A surface that mixes carboxylates with exposed hydrocarbon asks two things of a binder: it must cover the nonpolar side chains, and it must do so without stranding the acidic groups beside them. The largely helical site considered here, on a bacterial lysozyme inhibitor LprI N-terminal domain-containing protein, poses this problem to a nanobody. Every structure and binding effect described below is predicted by computation, and none has been measured.

The target sequence is: MQQLESLYRQGYQSEVVDRTLEKMIALENAQTRRELEIIEADLQVYERQYQMTSRDFQERFHDGELGDGADYFEWSALCDMAQILRERLHALQSER

The starting nanobody is: EVQLVESGGGLVQAGGSLRLSCVASGISNFYLVQAWYRQPPGNERDWVATIGARSIYYADSVKGRFTVSRDNAKNTLYLQMNSLEPEDTATYYCWDRLRKIWGQGTLVTVSS

In silico complex, binder last:
Amino acid sequence: MQQLESLYRQGYQSEVVDRTLEKMIALENAQTRRELEIIEADLQVYERQYQMTSRDFQERFHDGELGDGADYFEWSALCDMAQILRERLHALQSER
Amino acid sequence: EVQLVESGGGLVQAGGSLRLSCVASGISNFYLVQAWYRQPPGNERDWVATIGARSIYYADSVKGRFTVSRDNAKNTLYLQMNSLEPEDTATYYCWDRLRKIWGQGTLVTVSS
Repeated sequence: MQQLESLYRQGYQSEVVDRTLEKMIALENAQTRRELEIIEADLQVYERQYQMTSRDFQERFHDGELGDGADYFEWSALCDMAQILRERLHALQSER
Repeated sequence: EVQLVESGGGLVQAGGSLRLSCVASGISNFYLVQAWYRQPPGNERDWVATIGARSIYYADSVKGRFTVSRDNAKNTLYLQMNSLEPEDTATYYCWDRLRKIWGQGTLVTVSS
């Protein structure tokens, strides 16, 4: 009886764990894509407003070439988050 | 429904400390980009600090006195305010940049 129960538990828990992990990965991927789309749209708004690409902005911001401003700090934070979300999407796709 | 609720405000003497909290409800990922703003009586809302994934930025007027932190497991943003001055008197708001929502605010009054 213990051997049969152990086989069911190991097999059942393995399948449940695998299915649960696959579902969690799919949900995380979809959420990450939606968040990245929102952030990229906001980056485009900043790029138009300041007539500068986010890449050039980050270089100038980190070099101290830009003045103070809540916009600049939010722009930099959004750039960092976009990079993190892009890396997360690549990792989630690799785990298929 | 997504909401931000600030708490921890009150009356404090100059030189004192307060810790503000901003709890998010209806949000499953409160770790993106958030900020603290404040509105002094009769004035415009001023930026205080921004916390992102890798960096935290402060207005010059609060650097060295205020510290932002975040507990992503609790969906809570914190503002530790030390060495408070009468000029810090304001209603403090948290801001979620991704969802573009404000909290209702918590009043901080610093008496001399």

Residues are numbered sequentially along each chain, without an antibody numbering scheme. At the outset, the binder's CDR1 lies against the target's Glu35, Ala77, Leu78, Met81 and Arg88, while CDR2 extends from Phe61 and Phe73 to Ile84 and Glu87. CDR3 meets the target's acidic Asp42 and Glu74 and the nearby Ile38 and Ile39. Each round makes one mutation in the current lead, initially this starting design.

In the first round, the Ala53Tyr variant is predicted to bind about as well as the starting design. Ala53, in CDR2, only grazes the target's Met81 and Ile84. Tyrosine rests against Ile84, but the neighbouring binder residue Arg54 loses its salt bridge to the target's Glu87. Gain and loss may cancel, and the alanine stays.

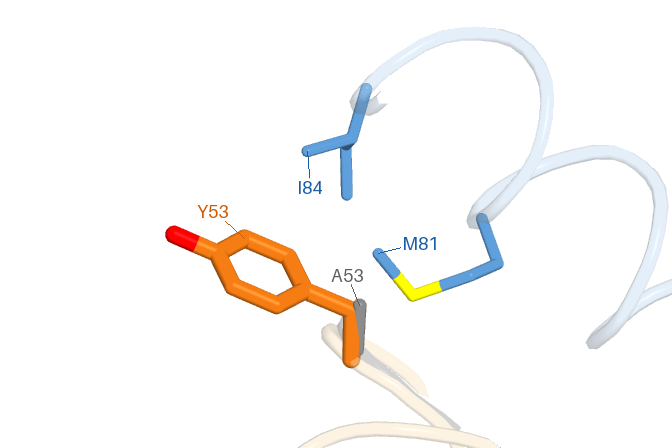
Ala53Tyr beside Met81 and Ile84, with the old side chain in gray, the new one in orange and the target's residues in blue. The close-ups each come from a single predicted structure, whose polar contacts are dashed; a bond that most other predictions lack is treated as absent in the text.

When Arg97Tyr is set against the current lead, its computed binding is inferior. This CDR3 arginine forms salt bridges with the target's Asp42 and Glu74 and lies along Leu78. Tyrosine packs against and hydrogen-bonds to Glu74 but abandons the other partners, so a rigid ring seems poorly shaped to span them. The binder's Trp95 also loses its hydrogen bond to Glu74, and Arg54 its packing against Asp80.

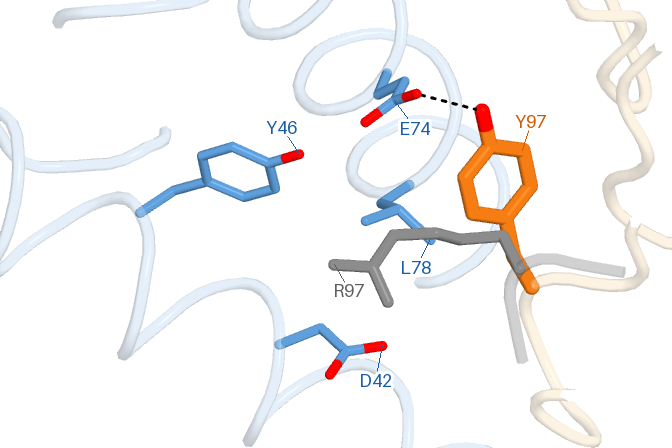
Arg97Tyr with the target's Asp42, Tyr46, Glu74 and Leu78.

The model estimates that Ala53Pro boosts binding. Where alanine hardly reaches the target, proline settles against Asp80, Met81 and Ile84. Its compact ring probably fills the available space, and it may also stiffen CDR2. The gain comes despite loss of the Arg54 salt bridge to the target's Glu87 and the Trp95 hydrogen bond to its Glu74. This variant becomes the current lead.

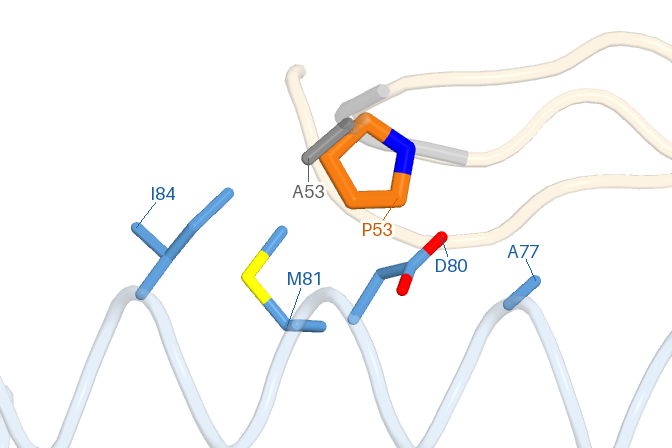
Ala53Pro with the target's Ala77, Asp80, Met81 and Ile84.

Pro53His is classed by the prediction as affinity-reducing. Histidine still touches the target's Met81 and Ile84 but no longer Asp80. Next door, the binder's Arg54 loses both its packing against Asp80 and a hydrogen bond that it makes to the target's Gln83 in the current lead. The substitution thus appears to disturb the seating of the loop, and proline is retained.

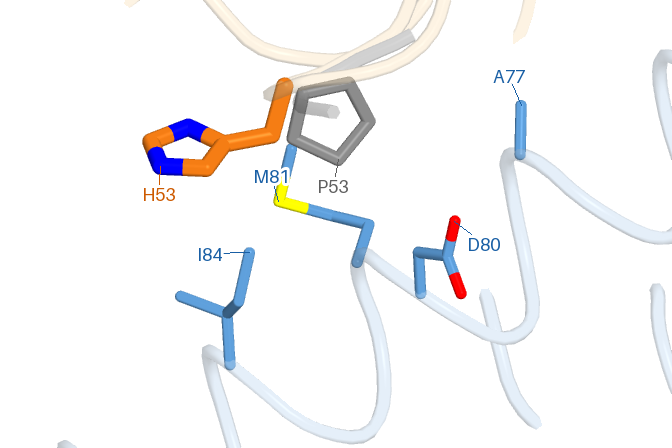
Pro53His with the target's Ala77, Asp80, Met81 and Ile84.

Tyr57Asp is flagged as a possible loss of affinity. Tyr57, also in CDR2, packs against the target's Phe61 and Phe73 while hydrogen-bonding to Ser76. Aspartate keeps only the Phe73 contact. A short, charged side chain is a poor substitute for a ring among aromatic neighbours, and negative charge is unlikely to be welcome on so acidic a surface.

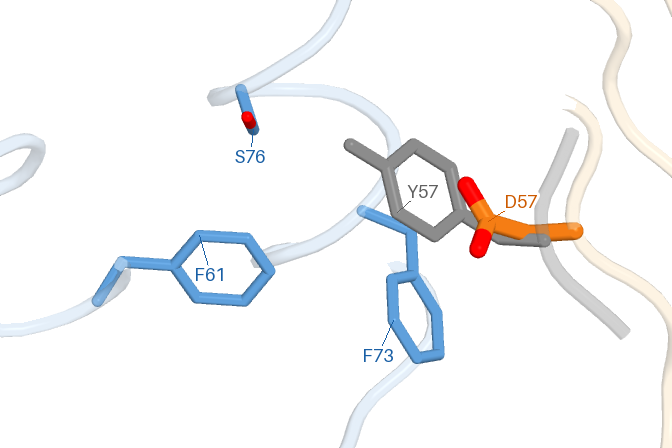
Tyr57Asp with the target's Phe61, Phe73 and Ser76.

Computationally, the binder carrying Tyr57Lys binds less favorably than the current lead. Lysine stays in touch with the target's Phe73 and forms a new salt bridge to Asp68, in a loop, but gives up Phe61 and Ser76. Since both charges fare badly here, the likelier cause is the loss of tyrosine's packing and hydrogen bond, which an ion pair does not repay.

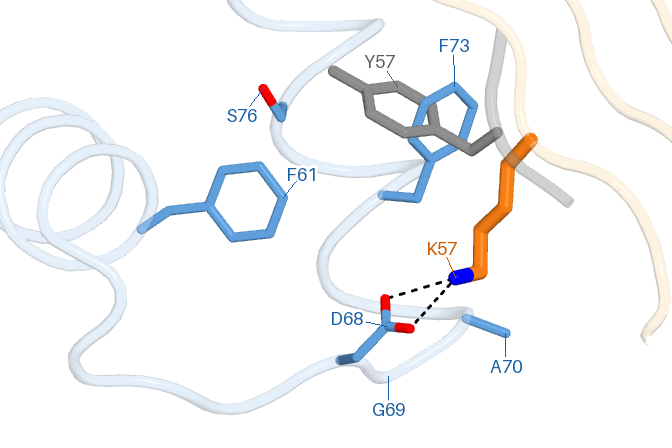
Tyr57Lys with the target's Phe61, Asp68, Gly69, Ala70, Phe73 and Ser76.

Next to the current lead, the Tyr57Thr variant is expected to bind far worse. Threonine has a hydroxyl, but on so short a side chain it does not reproduce the bond to the target's Ser76, and only Phe73 remains in contact. The binder's Arg54 also loses its hydrogen bond to Gln83, which may add to the penalty. Tyrosine is kept, its reach and ring apparently both being useful.

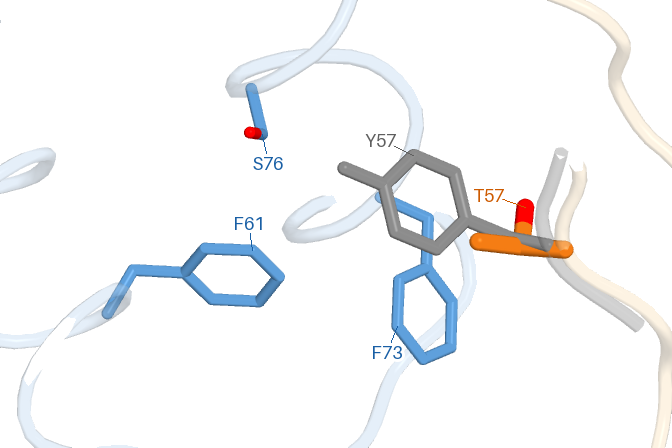
Tyr57Thr with the target's Phe61, Phe73 and Ser76.

Lys100Phe, compared with the current lead, proves inferior in modelled binding. The CDR3 lysine forms a salt bridge with the target's Asp42, which phenylalanine merely brushes. The ring finds no substantial packing in exchange, so the mutation seems simply to deprive a carboxylate of a partner.

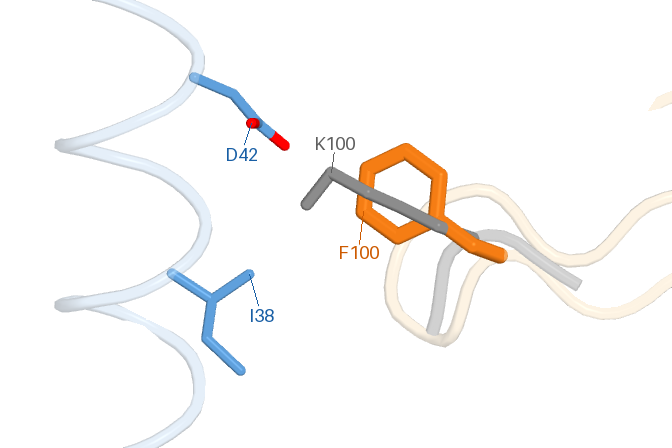
Lys100Phe with the target's Ile38 and Asp42.

The model estimates that Pro53Leu greatly diminishes binding. Like histidine, leucine keeps the target's Met81 and Ile84 but loses Asp80, and the binder's Arg54 again lets go of Asp80 and Gln83. Farther away, the binder's Tyr37 gains a hydrogen bond to the target's Glu74 while Arg97 stops packing against it. Hydrophobicity alone seems insufficient at position 53, although the contacts do not clearly explain why leucine costs more than histidine.

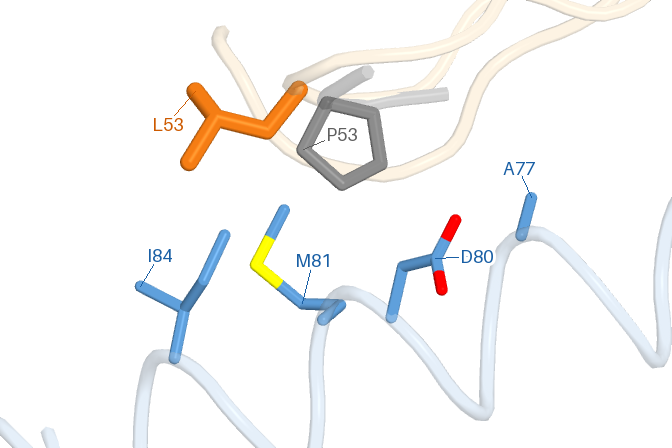
Pro53Leu with the target's Ala77, Asp80, Met81 and Ile84.

The prediction classes Gly52Tyr as strongly affinity-reducing. Gly52, in CDR2, makes only glancing contact with the target's Ala77. Tyrosine instead packs against Ile38, Ile39 and Leu78 and hydrogen-bonds to Asp42, but it does so with the nanobody docked differently. The ring probably cannot fit in the original arrangement, so its new contacts should not be read as additions to the existing interface.

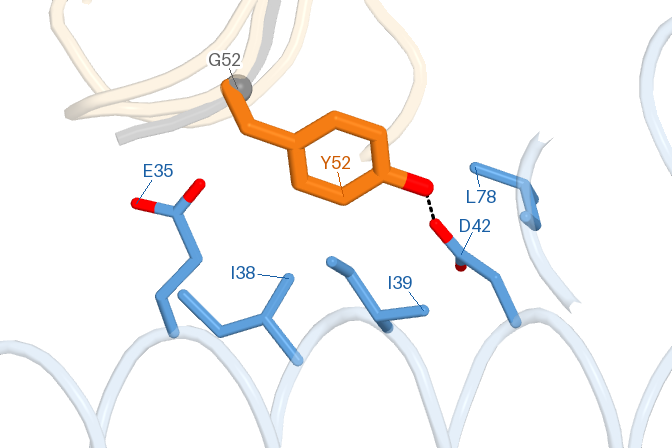
Gly52Tyr, with the old binder laid onto the new pose, beside the target's Glu35, Ile38, Ile39, Asp42 and Leu78.

Leu32Tyr is flagged as a possible gain in affinity. In CDR1, leucine packs only against the target's Met81. Tyrosine preserves that contact, extends the packing to Glu35 and Leu85, and hydrogen-bonds to Glu35. A ring tipped with a hydroxyl plausibly suits this boundary between nonpolar and acidic surface. The mutation joins Pro53 in the current lead.

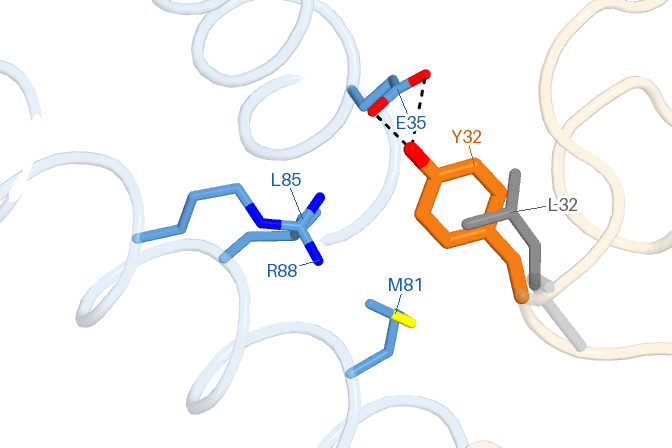
Leu32Tyr with the target's Glu35, Met81, Leu85 and Arg88.

Computationally, the Val33Ala binder compares very unfavorably with the current lead. This CDR1 valine sits against the target's Ala77 and Leu78, whereas alanine scarcely reaches Ala77. The binder's Arg97 also loses its packing and salt bridge with Asp42, and a new hydrogen bond from the binder's Thr50 to the target's Glu74 does not compensate. Removing two methyl groups probably leaves a gap in the middle of the interface.

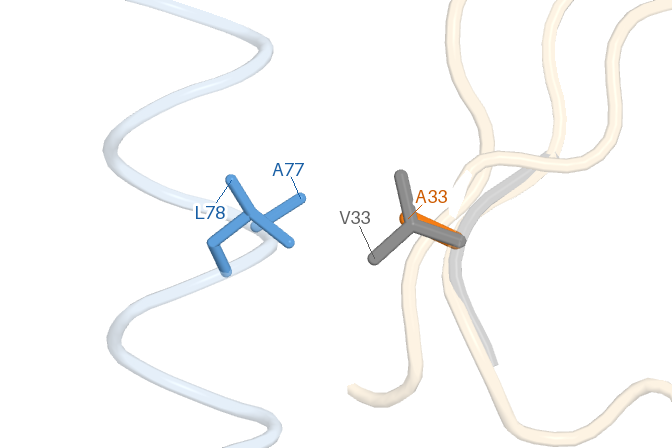
Val33Ala with the target's Ala77 and Leu78.

The Ser55Lys variant is predicted to bind about as well as the current lead. Neither serine nor lysine makes a lasting contact with the target from this CDR2 position. Positive charge without a partner appears to offer little, even near an acidic surface, and the serine stays.

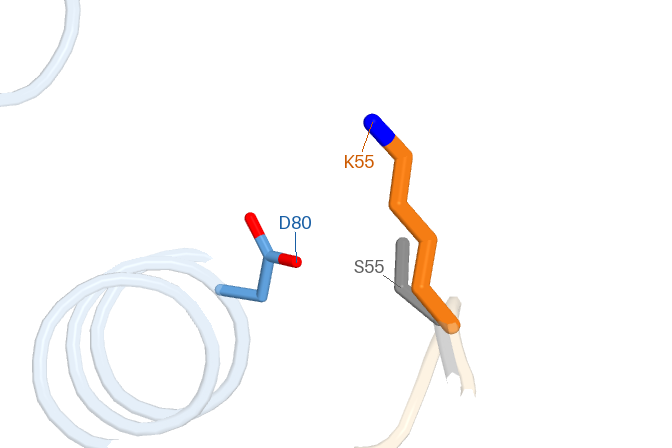
Ser55Lys with the target's Asp80.

Set against the current lead, Gly52Asn is far inferior in computed binding. Asparagine packs against the target's Ala77, which glycine only skims, and hydrogen-bonds to its backbone. Meanwhile the binder's Arg54 and Arg97 lose their packing against the target's Asp80 and Asp42, respectively. Together with the tyrosine result, this suggests that position 52 has little room for a side chain, or that the loop needs glycine's backbone freedom.

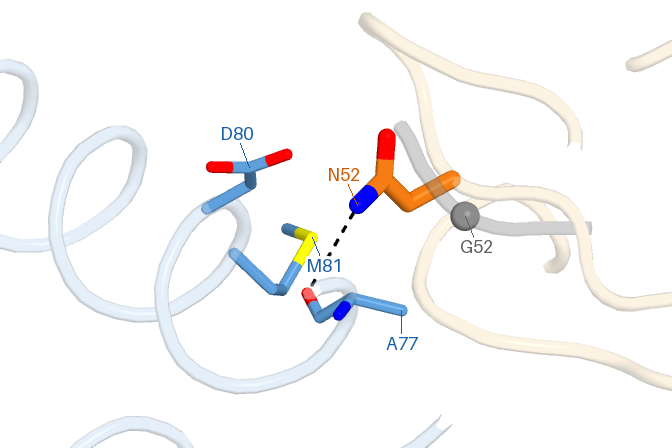
Gly52Asn with the target's Ala77, Asp80 and Met81.

The model estimates that Arg97Gln improves binding. Glutamine gives up the salt bridges to the target's Asp42 and Glu74, yet it hydrogen-bonds to Asp42 and still packs against Glu74 and Leu78. Unlike tyrosine, it therefore keeps all of arginine's partners. A flexible, neutral amide may span them at a lower cost in desolvation than a charged group, though the contacts alone cannot establish this. Gln97 is carried into the current lead.

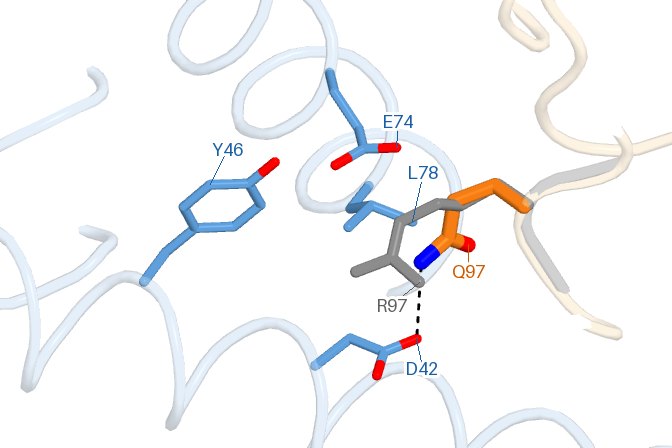
Arg97Gln with the target's Asp42, Tyr46, Glu74 and Leu78.

Tyr31Trp falls into the predicted affinity-reducing class. The binder's Tyr31, in CDR1, initially contacted the target's Arg88 but has no persistent partner in the current lead. Tryptophan reaches the target's Ile84, and Gln97 gains a hydrogen bond to Glu74. However, the binder's Arg54 comes off Ile84 and its Val33 off Leu78. The larger ring seems to win its contact at the expense of established packing.

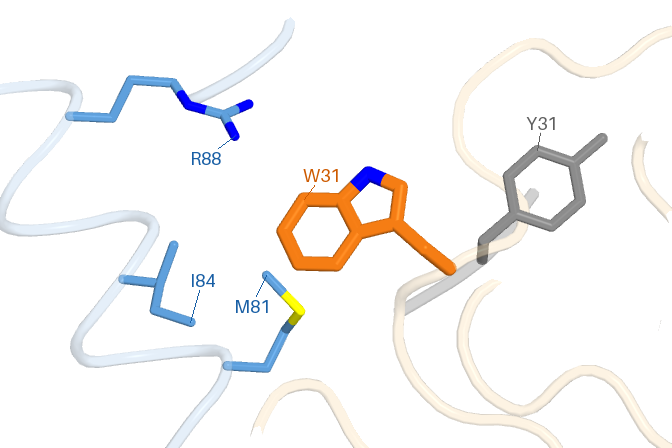
Tyr31Trp with the target's Met81, Ile84 and Arg88.

Tyr32Asn is flagged as probably leaving affinity unchanged. Asparagine retains the target's Met81 but loses tyrosine's packing and hydrogen bond with Glu35. The binder's Tyr31 now hydrogen-bonds to Glu35 and packs against Ile84 and Leu85, while Pro53 loses contact with Met81 and Gln97 with Glu74. The neighbouring tyrosine apparently stands in for the missing one, which would explain the even result. Tyr32 is retained.

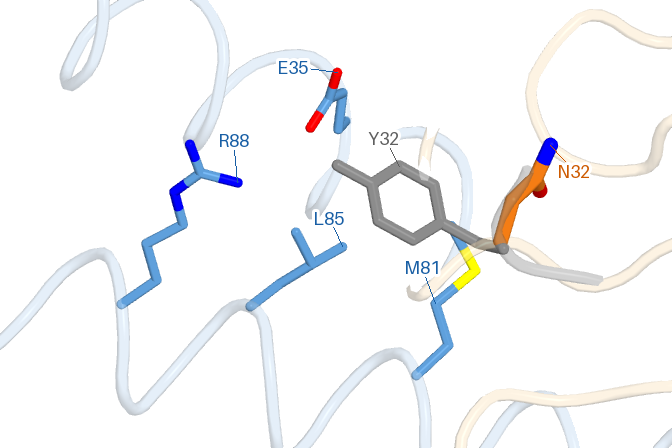
Tyr32Asn with the target's Glu35, Met81, Leu85 and Arg88.

The best design overall is Leu32Tyr+Ala53Pro+Arg97Gln, which has a confidently modelled interface and is predicted to bind far better than the starting nanobody.

Its sequence is: EVQLVESGGGLVQAGGSLRLSCVASGISNFYYVQAWYRQPPGNERDWVATIGPRSIYYADSVKGRFTVSRDNAKNTLYLQMNSLEPEDTATYYCWDQLRKIWGQGTLVTVSS

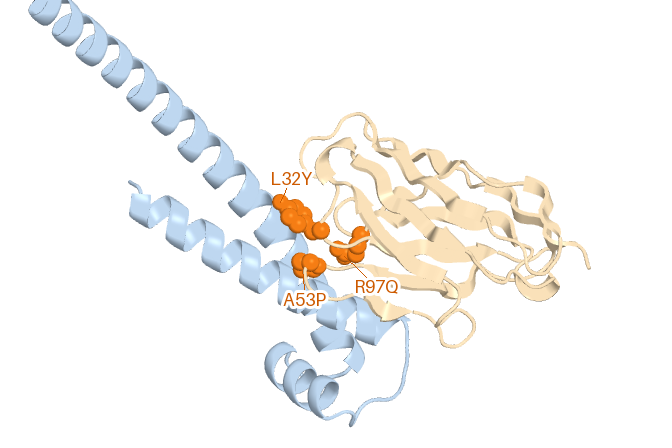
The whole final complex, with the target in pale blue, the binder in pale orange and the side chains that differ from the start as orange spheres.

For this target, the predictions favor close-fitting side chains over the nonpolar centre of the site. The binder's position 33 is well served by valine against the target's Ala77 and Leu78, position 53 by proline against Asp80, Met81 and Ile84, and position 52 by glycine. Position 57 prefers tyrosine, which joins aromatic packing on the target's Phe61 and Phe73 to a hydrogen bond with Ser76. The binder's Trp47, Arg54 and Leu98 also contribute contacts, although none was varied.

At the acidic groups, the predictions favor well-placed hydrogen-bond donors, which need not be charged. The target's Glu35 is met by a CDR1 tyrosine, at position 32 or seemingly at 31, and its Asp42 by glutamine at 97 together with lysine at 100. The changes to avoid are added bulk at binder positions 52 and 31, histidine or leucine in place of Pro53, trimming Val33, exchanging Tyr57 for a short or charged residue, and aromatic rings at 97 or 100. A new contact is not expected to help when it displaces the packing already in place.